# Fitting a nanobody to a WD40/YVTN/BNR-like repeat protein

The target is a WD40/YVTN/BNR-like repeat-containing protein from Actinomycetes, possibly just one domain of it. Its binding site spans strands and loops, mixing small glycines and alanines with aromatic and charged residues.

Target sequence: MSDPVDGKFRILSTSNGGRSWSVLPSVGMPDTTGEGAFAASGDCLVTAGRSAFIITGGAQSRVLRSDDRGRTWTTAASAIPAGDAAGGFALAFADPRHGIVVGGDFADPTDNTDAAAYTRDGGRTWTGGIDLTHVGEDVAFVGGGHRVAIATGTYRGSSGTSLTRDGGRTWQRLSDQGFHAVKCVPGGTCWGAGATGQVGVLRIR

Starting nanobody (112 residues): EVQLVESGGGLVQAGGSLRLSCVASGIISLLFPVAWYRQPPGNERDWVATILPFSTKYADSVKGRFTVSRDNAKNTLYLQMNSLEPEDTATYYCWDEYYDIWGQGTLVTVSS

Modelled complex:
Amino acid sequence: MSDPVDGKFRILSTSNGGRSWSVLPSVGMPDTTGEGAFAASGDCLVTAGRSAFIITGGAQSRVLRSDDRGRTWTTAASAIPAGDAAGGFALAFADPRHGIVVGGDFADPTDNTDAAAYTRDGGRTWTGGIDLTHVGEDVAFVGGGHRVAIATGTYRGSSGTSLTRDGGRTWQRLSDQGFHAVKCVPGGTCWGAGATGQVGVLRIR
Amino acid sequence: EVQLVESGGGLVQAGGSLRLSCVASGIISLLFPVAWYRQPPGNERDWVATILPFSTKYADSVKGRFTVSRDNAKNTLYLQMNSLEPEDTATYYCWDEYYDIWGQGTLVTVSS
Repeated sequence: MSDPVDGKFRILSTSNGGRSWSVLPSVGMPDTTGEGAFAASGDCLVTAGRSAFIITGGAQSRVLRSDDRGRTWTTAASAIPAGDAAGGFALAFADPRHGIVVGGDFADPTDNTDAAAYTRDGGRTWTGGIDLTHVGEDVAFVGGGHRVAIATGTYRGSSGTSLTRDGGRTWQRLSDQGFHAVKCVPGGTCWGAGATGQVGVLRIR
Repeated sequence: EVQLVESGGGLVQAGGSLRLSCVASGIISLLFPVAWYRQPPGNERDWVATILPFSTKYADSVKGRFTVSRDNAKNTLYLQMNSLEPEDTATYYCWDEYYDIWGQGTLVTVSS
């Protein structure tokens, strides 16, 4: 996926294992003028089952969903406040129905009100109004279920890592150490990658 | 490891144009926020423009004359400078605010 061209994100597709790529027709992509996707963690585009999801910020913060391998997309408000440097930065899905979005505002990174939202209907609606205590740059589910996840971020005086055990409804701050990206493996071990090459390891029981 | 390298500086007449480049290496793609700063001779570093995650902002002194653009395929940011004035003489730096990494700078001299 690339930044919008003529008001639409461009989706590249391969059917031969990456040996060649083509740009999908844009007719199935909604207008995304003034919107962008944050690429730092790589989790602005994710998949769950046959569904693909994109989180945006800027003029609006929305979650785009495709059930046809990127040919057509539907939209839903992410419940994350939007702005020039604000919106959803990353999302994760534990399964095709349960997901979490995190975000923030790089113009006011110490204000993390409404920085998280969750879905239980596969991204068709999002429940927001959920605060973090740091920017939400990345989020990852832990283990095999949909209740436990880690959110992390670090930017200009706003840094931390937080845990949810209720699918994104409430968050507990675990550490003042934040990372730009997090990945978790089955069994509860999570890896964070931070500024200047820092790497963190966290085991969730 | 991220490294930023500016290029395209040089001597130009007042009223002229110049395009600077900032090429990132050691990463797969440029990350935002990224900024251009300049340091006039004998002065402190001044902000010029910032590419934020979802927008671009300019200092008032350069609005309408300078434009930032990017080429993601080349992992490169550009600063197009038009209608240059002697007061634009400076060493120009790009700064990846996300990683807190500066380039070494490229000198622009605008002659009257």

Residues are numbered sequentially along each chain, with no antibody numbering scheme. All structures and binding outcomes here are computed, and none has been tested experimentally. In each round, a script makes substitutions in the baseline, the best design so far.

## 1. Pro33 and Glu97

Problem: The binder's Pro33, in CDR1, rests against the target's Phe106 and Tyr155, while Glu97, in CDR3, forms a salt bridge with target Arg156. What follows from changing Pro33 to Ile and Glu97 to His?

Solution: Predicted binding is stronger, and both substitutions enter the baseline. Ile33 keeps the Phe106 contact, and binder Phe32 picks up Tyr155. His97 packs against and hydrogen-bonds to both Tyr155 and Arg156, which may outweigh the lost salt bridge, though neither substitution is tested alone.

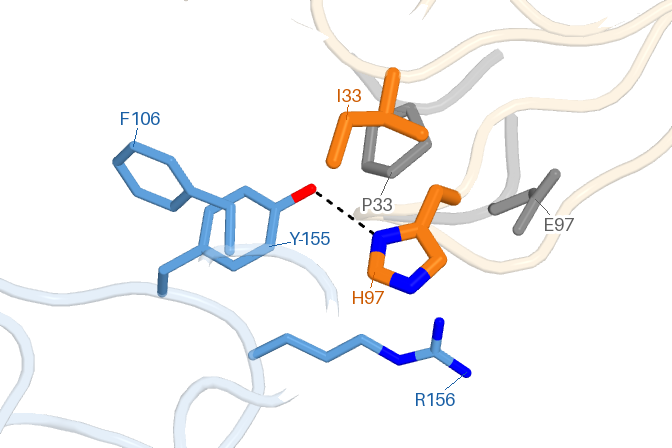
Pro33 to Ile and Glu97 to His near target Phe106, Tyr155 and Arg156, with the old binder overlaid on the new pose (old side chains gray, new orange, target blue). Dashes in these pictures mark polar contacts in a single prediction; the text goes by what most predictions agree on, which may be fewer bonds.

## 2. Leu52

Problem: In the binder's CDR2, Leu52 leans on target Asp84. How does Leu52 to Thr fare?

Solution: It scores below the baseline and is dropped. Thr52 hydrogen-bonds to Asp84's backbone and touches target Ala85, but binder Phe54 and Ser55 lose their hydrogen bonds to Asp84. The new bond seems to come at the expense of the loop's existing arrangement.

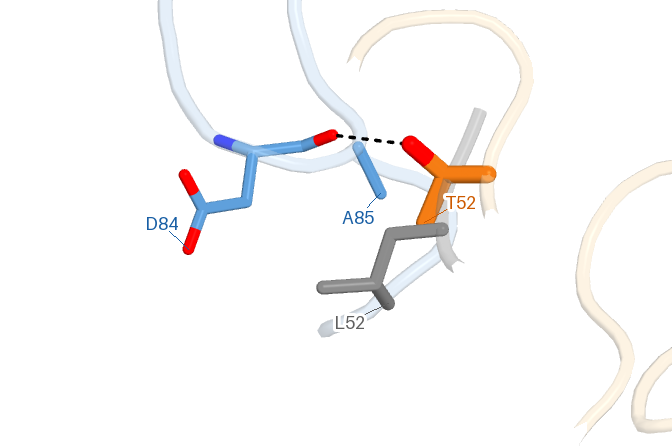
Leu52 to Thr beside target Asp84 and Ala85.

## 3. Phe32 and Phe54

Problem: Binder Phe32 meets the target's Phe38, Phe106 and Tyr155. Binder Phe54 nestles among target Gly36, Ala37, Gly57, Gly58, Asp84 to Ala86, and Phe89. What do Phe32 to Trp and Phe54 to Glu do?

Solution: Predicted binding is far weaker, so the baseline stays. No reliable pose emerges. Burying a carboxylate in a largely nonpolar pocket beside Asp84 is probably costly, and tryptophan may also crowd its aromatic neighbors.

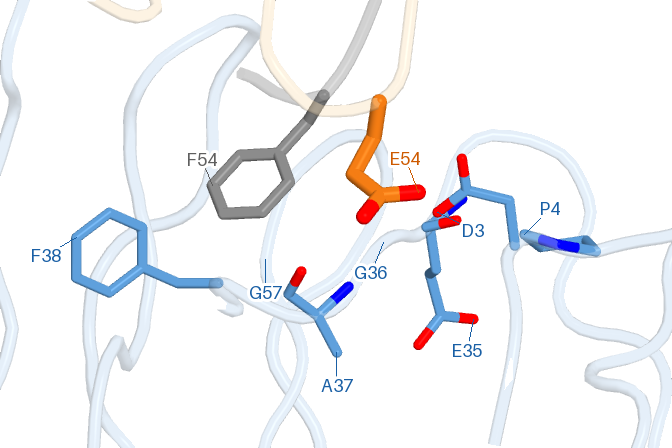
Phe54 to Glu, overlaid on the earlier pose, near target Gly36, Ala37, Phe38 and Gly57.

## 4. Leu52 and Phe54

Problem: Both binder residues touch target Asp84, and Phe54 also bonds to it backbone to backbone. What comes of Leu52 to Asp with Phe54 to Val?

Solution: The pair is far inferior by the score and is discarded. Its placement is uncertain, but Asp52 could repel Asp84, and valine may be too short to fill the pocket.

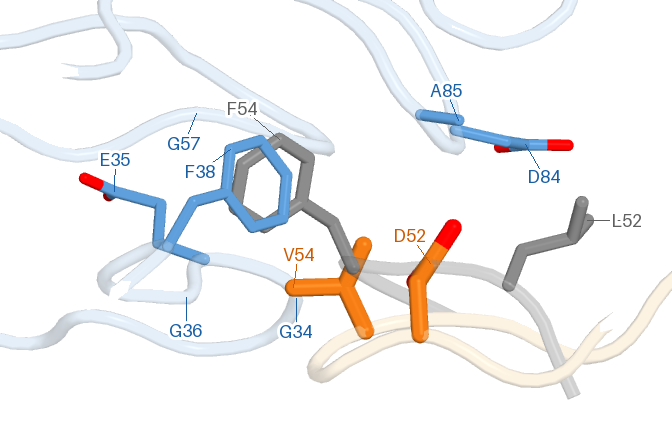
Leu52 to Asp and Phe54 to Val near target Phe38, Gly57, Asp84 and Ala85.

## 5. Phe32, Ser55 and His97

Problem: Binder Phe32 sits among the target's aromatic rings, Ser55 hydrogen-bonds to target Asp84, and His97 engages target Tyr155 and Arg156. What about Phe32 to Asp, Ser55 to Gly and His97 to Tyr?

Solution: Together they are predicted to weaken binding sharply, and none is kept. With no dependable pose, the cause is unresolved. Trading Phe32's ring for a charge in nonpolar surroundings is one plausible contributor.

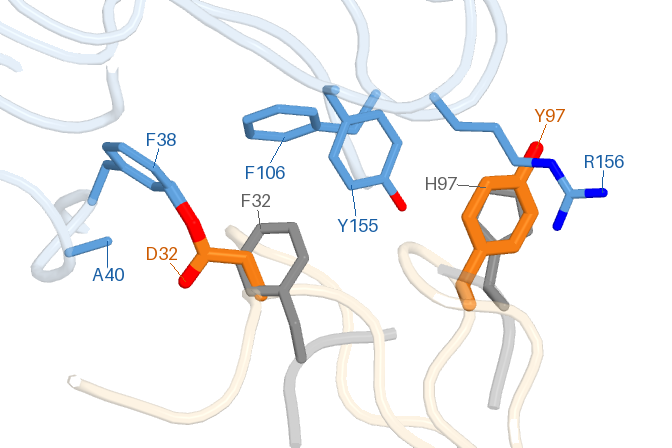
Phe32 to Asp and His97 to Tyr near target Phe38, Phe106, Tyr155 and Arg156.

## 6. Ile33

Problem: Binder Ile33 lies against target Phe106. What is the effect of Ile33 to Arg?

Solution: This substitution alone scores far below the baseline, so isoleucine stays. The complex cannot be modelled confidently. Arginine can stack on aromatic rings, but this spot apparently prefers something compact and nonpolar, and target Arg156 nearby may repel it.

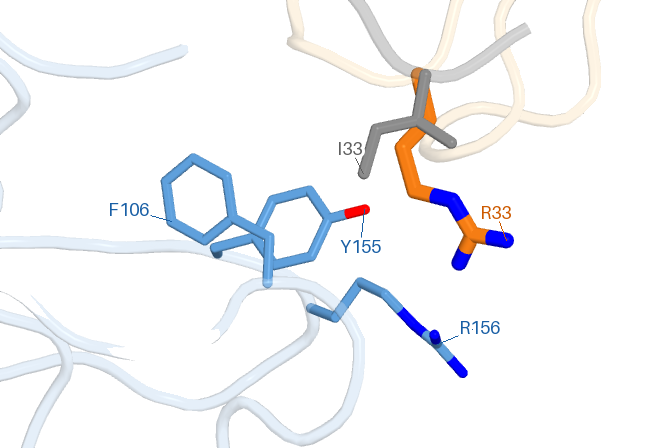
Ile33 to Arg near target Phe106, Tyr155 and Arg156.

## 7. Pro53 and His97

Problem: Binder Pro53 touches target Ala85, and His97 hydrogen-bonds to target Tyr155 and Arg156. Where do Pro53 to Asn and His97 to Val lead?

Solution: Predicted binding is much weaker, and both are set aside. No convincing pose remains. Valine's side chain cannot hydrogen-bond, and losing proline may loosen CDR2 right beside Phe54; either could matter.

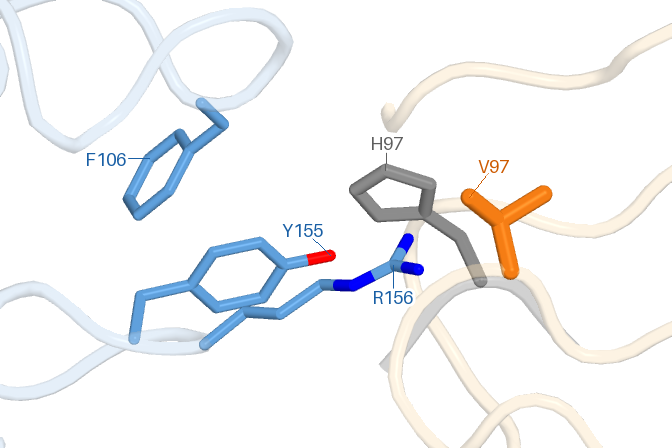
His97 to Val, overlaid on the earlier pose, near target Phe106, Tyr155 and Arg156.

## 8. Leu52 and Phe54

Problem: Binder Leu52 borders target Asp84, while Phe54 occupies the glycine-lined pocket. How do Leu52 to Arg and Phe54 to Leu compare?

Solution: The variant scores far below the baseline, which stands. Arginine could in principle pair with Asp84, but no trustworthy pose appears. Leucine may be a poor substitute for a flat ring against glycine backbones, although Arg52 could also be responsible.

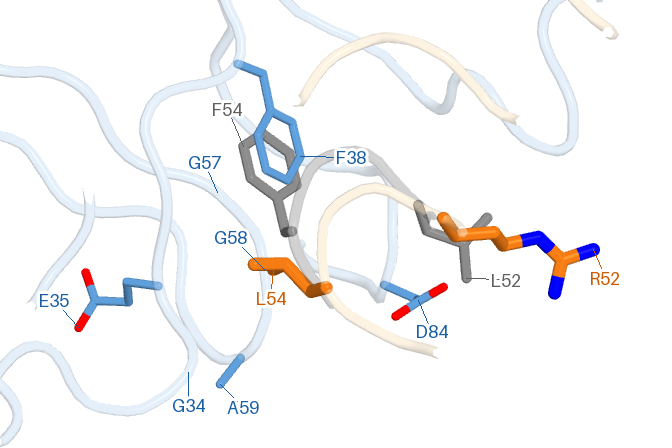
Leu52 to Arg and Phe54 to Leu near target Phe38, Gly57, Gly58 and Asp84.

## 9. Tyr98

Problem: In the baseline's CDR3, Tyr98 packs against target Tyr155. What does Tyr98 to Asn bring?

Solution: It is predicted to strengthen binding and joins the baseline. Asn98 still touches Tyr155 and adds a hydrogen bond to the backbone of target Arg156, while binder Ile33 reaches Tyr155. Binder His97 loses a hydrogen bond to Arg156, and Asp100 its salt bridge there. A short amide that fits the target's backbone seems worth that trade.

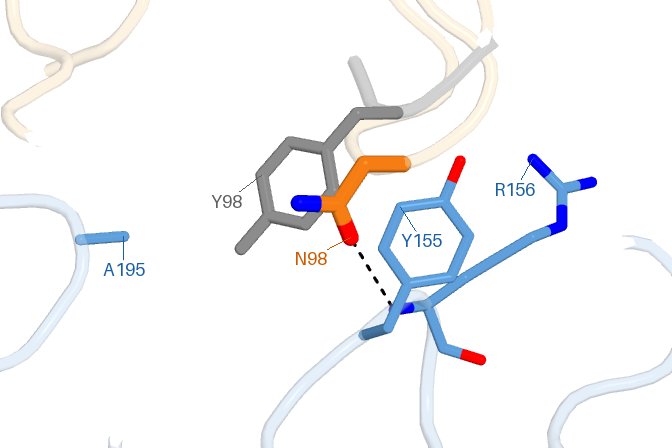
Tyr98 to Asn near target Tyr155, Arg156 and Ala195.

## 10. Ile28, Asn98 and Tyr99

Problem: Binder Ile28 contacts target Thr196 and Gly197, Asn98 bonds to Arg156's backbone, and Tyr99 grazes target Ala195. What follows from Ile28 to Asn, Asn98 to Asp and Tyr99 to Phe?

Solution: The trio is far inferior by the score and is abandoned. Its pose is unreliable. Aspartate lacks asparagine's hydrogen-bond donor, and Asn28 offers less nonpolar surface, but these effects cannot be separated.

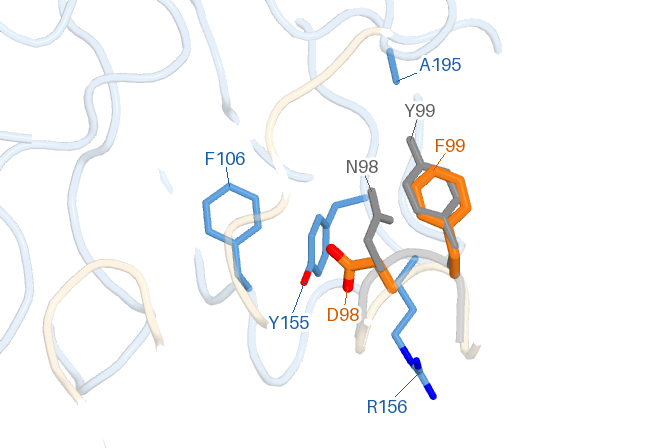
Asn98 to Asp and Tyr99 to Phe, overlaid on the earlier pose, near target Tyr155, Arg156 and Ala195.

## 11. Gly26

Problem: Binder Gly26, in CDR1, only brushes target Thr196. Does Gly26 to Ser matter?

Solution: Predicted binding is essentially unchanged, and glycine stays. Ser26 makes no lasting target contact, and binder Ile33 slips off Tyr155. Position 26 is probably too peripheral to contribute much.

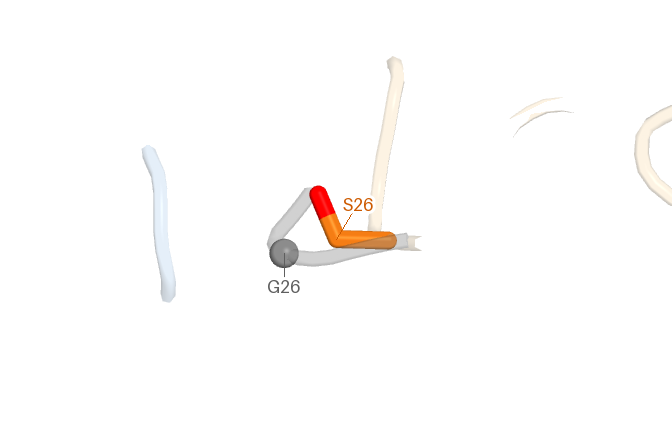
Gly26 to Ser, with no target residue close enough to draw.

## 12. Leu52 and Asp100

Problem: Binder Leu52 packs against target Asp84, and Asp100, in CDR3, skims target Arg156. How do Leu52 to Trp and Asp100 to Asn fare?

Solution: They are predicted to weaken binding greatly, and neither is retained. The variant has no well-defined pose. Since Asp100 contributes little contact, tryptophan's bulk is the likelier cause, though that is untested.

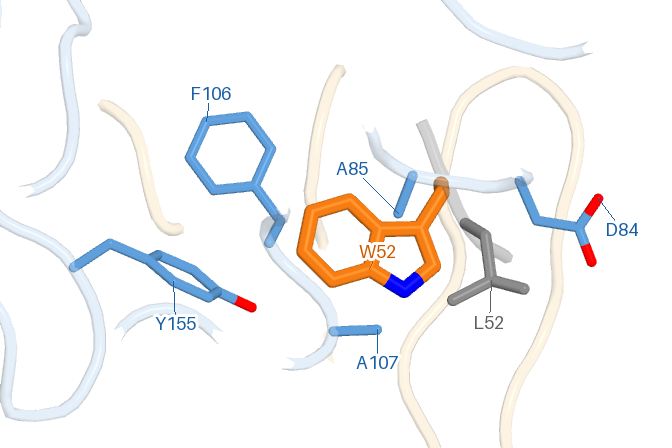
Leu52 to Trp near target Asp84, Ala85, Phe106 and Ala107.

## 13. Ser55, Tyr99 and Asp100

Problem: Binder Ser55 hydrogen-bonds to target Asp84, while Tyr99 and Asp100 just reach target Ala195 and Arg156, respectively. What do Ser55 to Ala, Tyr99 to Thr and Asp100 to Thr do?

Solution: The combination scores above the baseline and replaces it. Ala55 packs against Asp84 without the hydrogen bond, Thr99 has no stable contact, and Thr100 stays marginal. Elsewhere, binder Ile33 trades Tyr155 for target Ala107, Pro53 meets target Phe38, and His97 regains its bond to Arg156. The gain may come from the loops settling differently, with no single substitution clearly responsible.

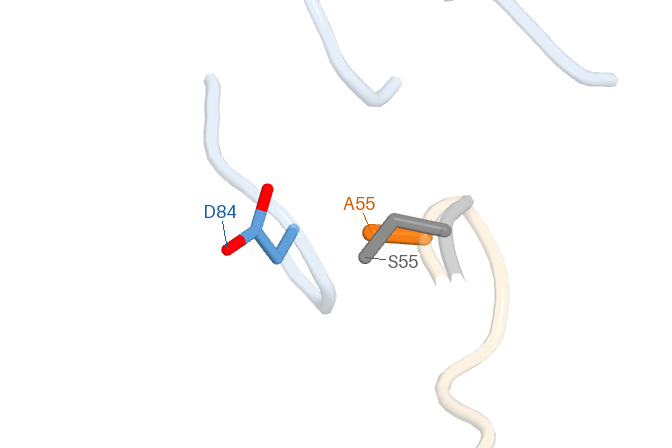
Ser55 to Ala beside target Asp84.

## 14. Phe54 and Lys57

Problem: Binder Phe54 fills its pocket, and Lys57, also in CDR2, forms a salt bridge with target Asp84. What comes of Phe54 to Tyr with Lys57 to Asp?

Solution: Predicted binding is far weaker, leaving the baseline in place. No credible pose is found. Asp57 would turn attraction into repulsion, and the pocket may lack room for tyrosine's hydroxyl.

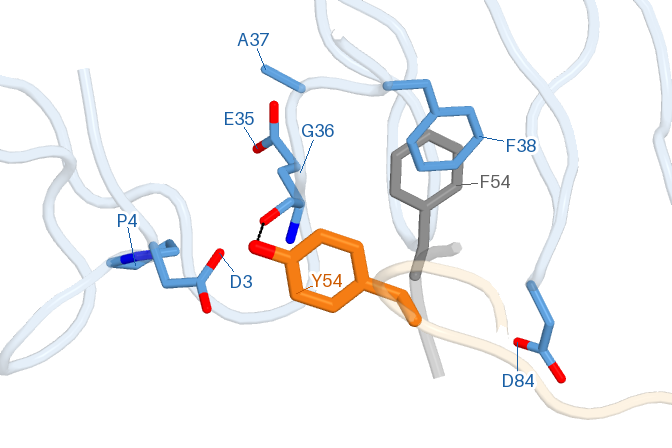
Phe54 to Tyr near target Gly36, Ala37, Phe38 and Asp84.

## 15. Leu52

Problem: Binder Leu52 now touches both Asp84 and Ala85 on the target. What does Leu52 to Phe change?

Solution: It is inferior by the score, so leucine remains. Phe52 keeps Asp84 but loses Ala85, and binder Pro53 parts from target Phe38. This particular ring may sit less snugly than leucine.

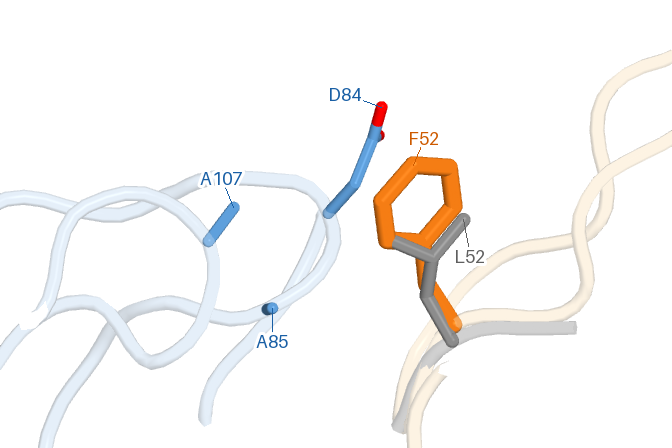
Leu52 to Phe near target Asp84, Ala85 and Ala107.

## 16. Leu30 and Leu52

Problem: Binder Leu30, in CDR1, has no consistent target contact, while Leu52 rests on target Asp84 and Ala85. What about Leu30 to Ile with Leu52 to Tyr?

Solution: Predicted binding is stronger, and both are adopted. Ile30 also stays off the target. Tyr52 keeps Asp84 and Ala85, although Pro53 again loses Phe38. The contacts do not explain the gain: tyrosine may sit better than phenylalanine, or Ile30 may help indirectly.

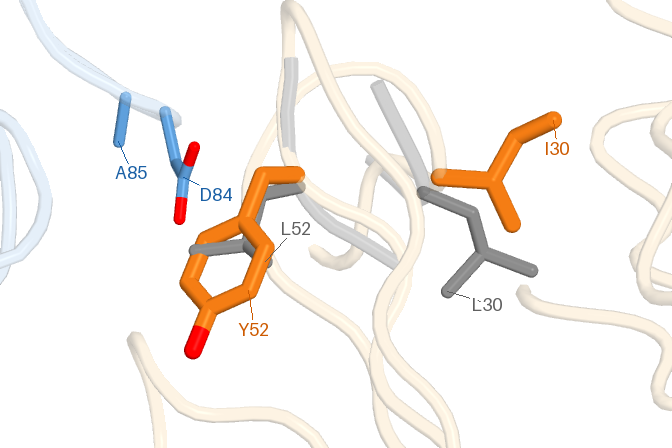
Leu30 to Ile and Leu52 to Tyr, with target Asp84 and Ala85.

## The final design

The round 16 design is the best overall, scoring far above the start with a confidently predicted interface. It carries the substitutions from rounds 1, 9, 13 and 16.

Final sequence: EVQLVESGGGLVQAGGSLRLSCVASGIISILFIVAWYRQPPGNERDWVATIYPFATKYADSVKGRFTVSRDNAKNTLYLQMNSLEPEDTATYYCWDHNTTIWGQGTLVTVSS

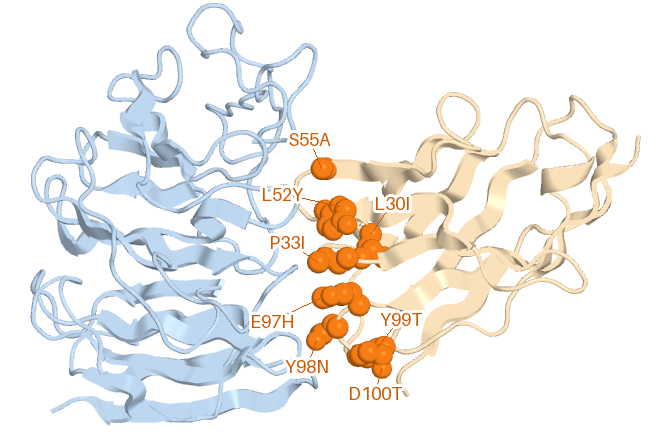
The final complex, with the target pale blue, the binder pale orange and side chains that differ from the start as orange spheres.

## What this target wants

In CDR2, the predictions favor Phe54 in the pocket around target Gly36, Gly57, Ala86 and Phe89, with its backbone bonded to Asp84. Every replacement scores far lower, though always alongside another substitution. Pro53 and a small residue at 55 flank it, and positively charged Lys57 pairs with Asp84. Position 52 is selective: leucine or tyrosine (tested with Ile30) is favored over threonine or phenylalanine.

In CDR1, they favor nonpolar packing: Phe32 against the target's Phe38, Phe106 and Tyr155, and compact Ile33 against Ala85, Phe106 and Ala107. Binder Ile27 and Leu31 add contacts with target Ala195, Thr196 and Ala40.

In CDR3, they favor hydrogen-bonding side chains, His97 and Asn98, facing target Tyr155 and Arg156, with no salt bridge required. Binder positions 26, 99 and 100 appear more forgiving.

The predictions argue against arginine at 33 and, less directly, against charges at 32 or 54, acidic residues facing Asp84, and tryptophan at 32 or 52.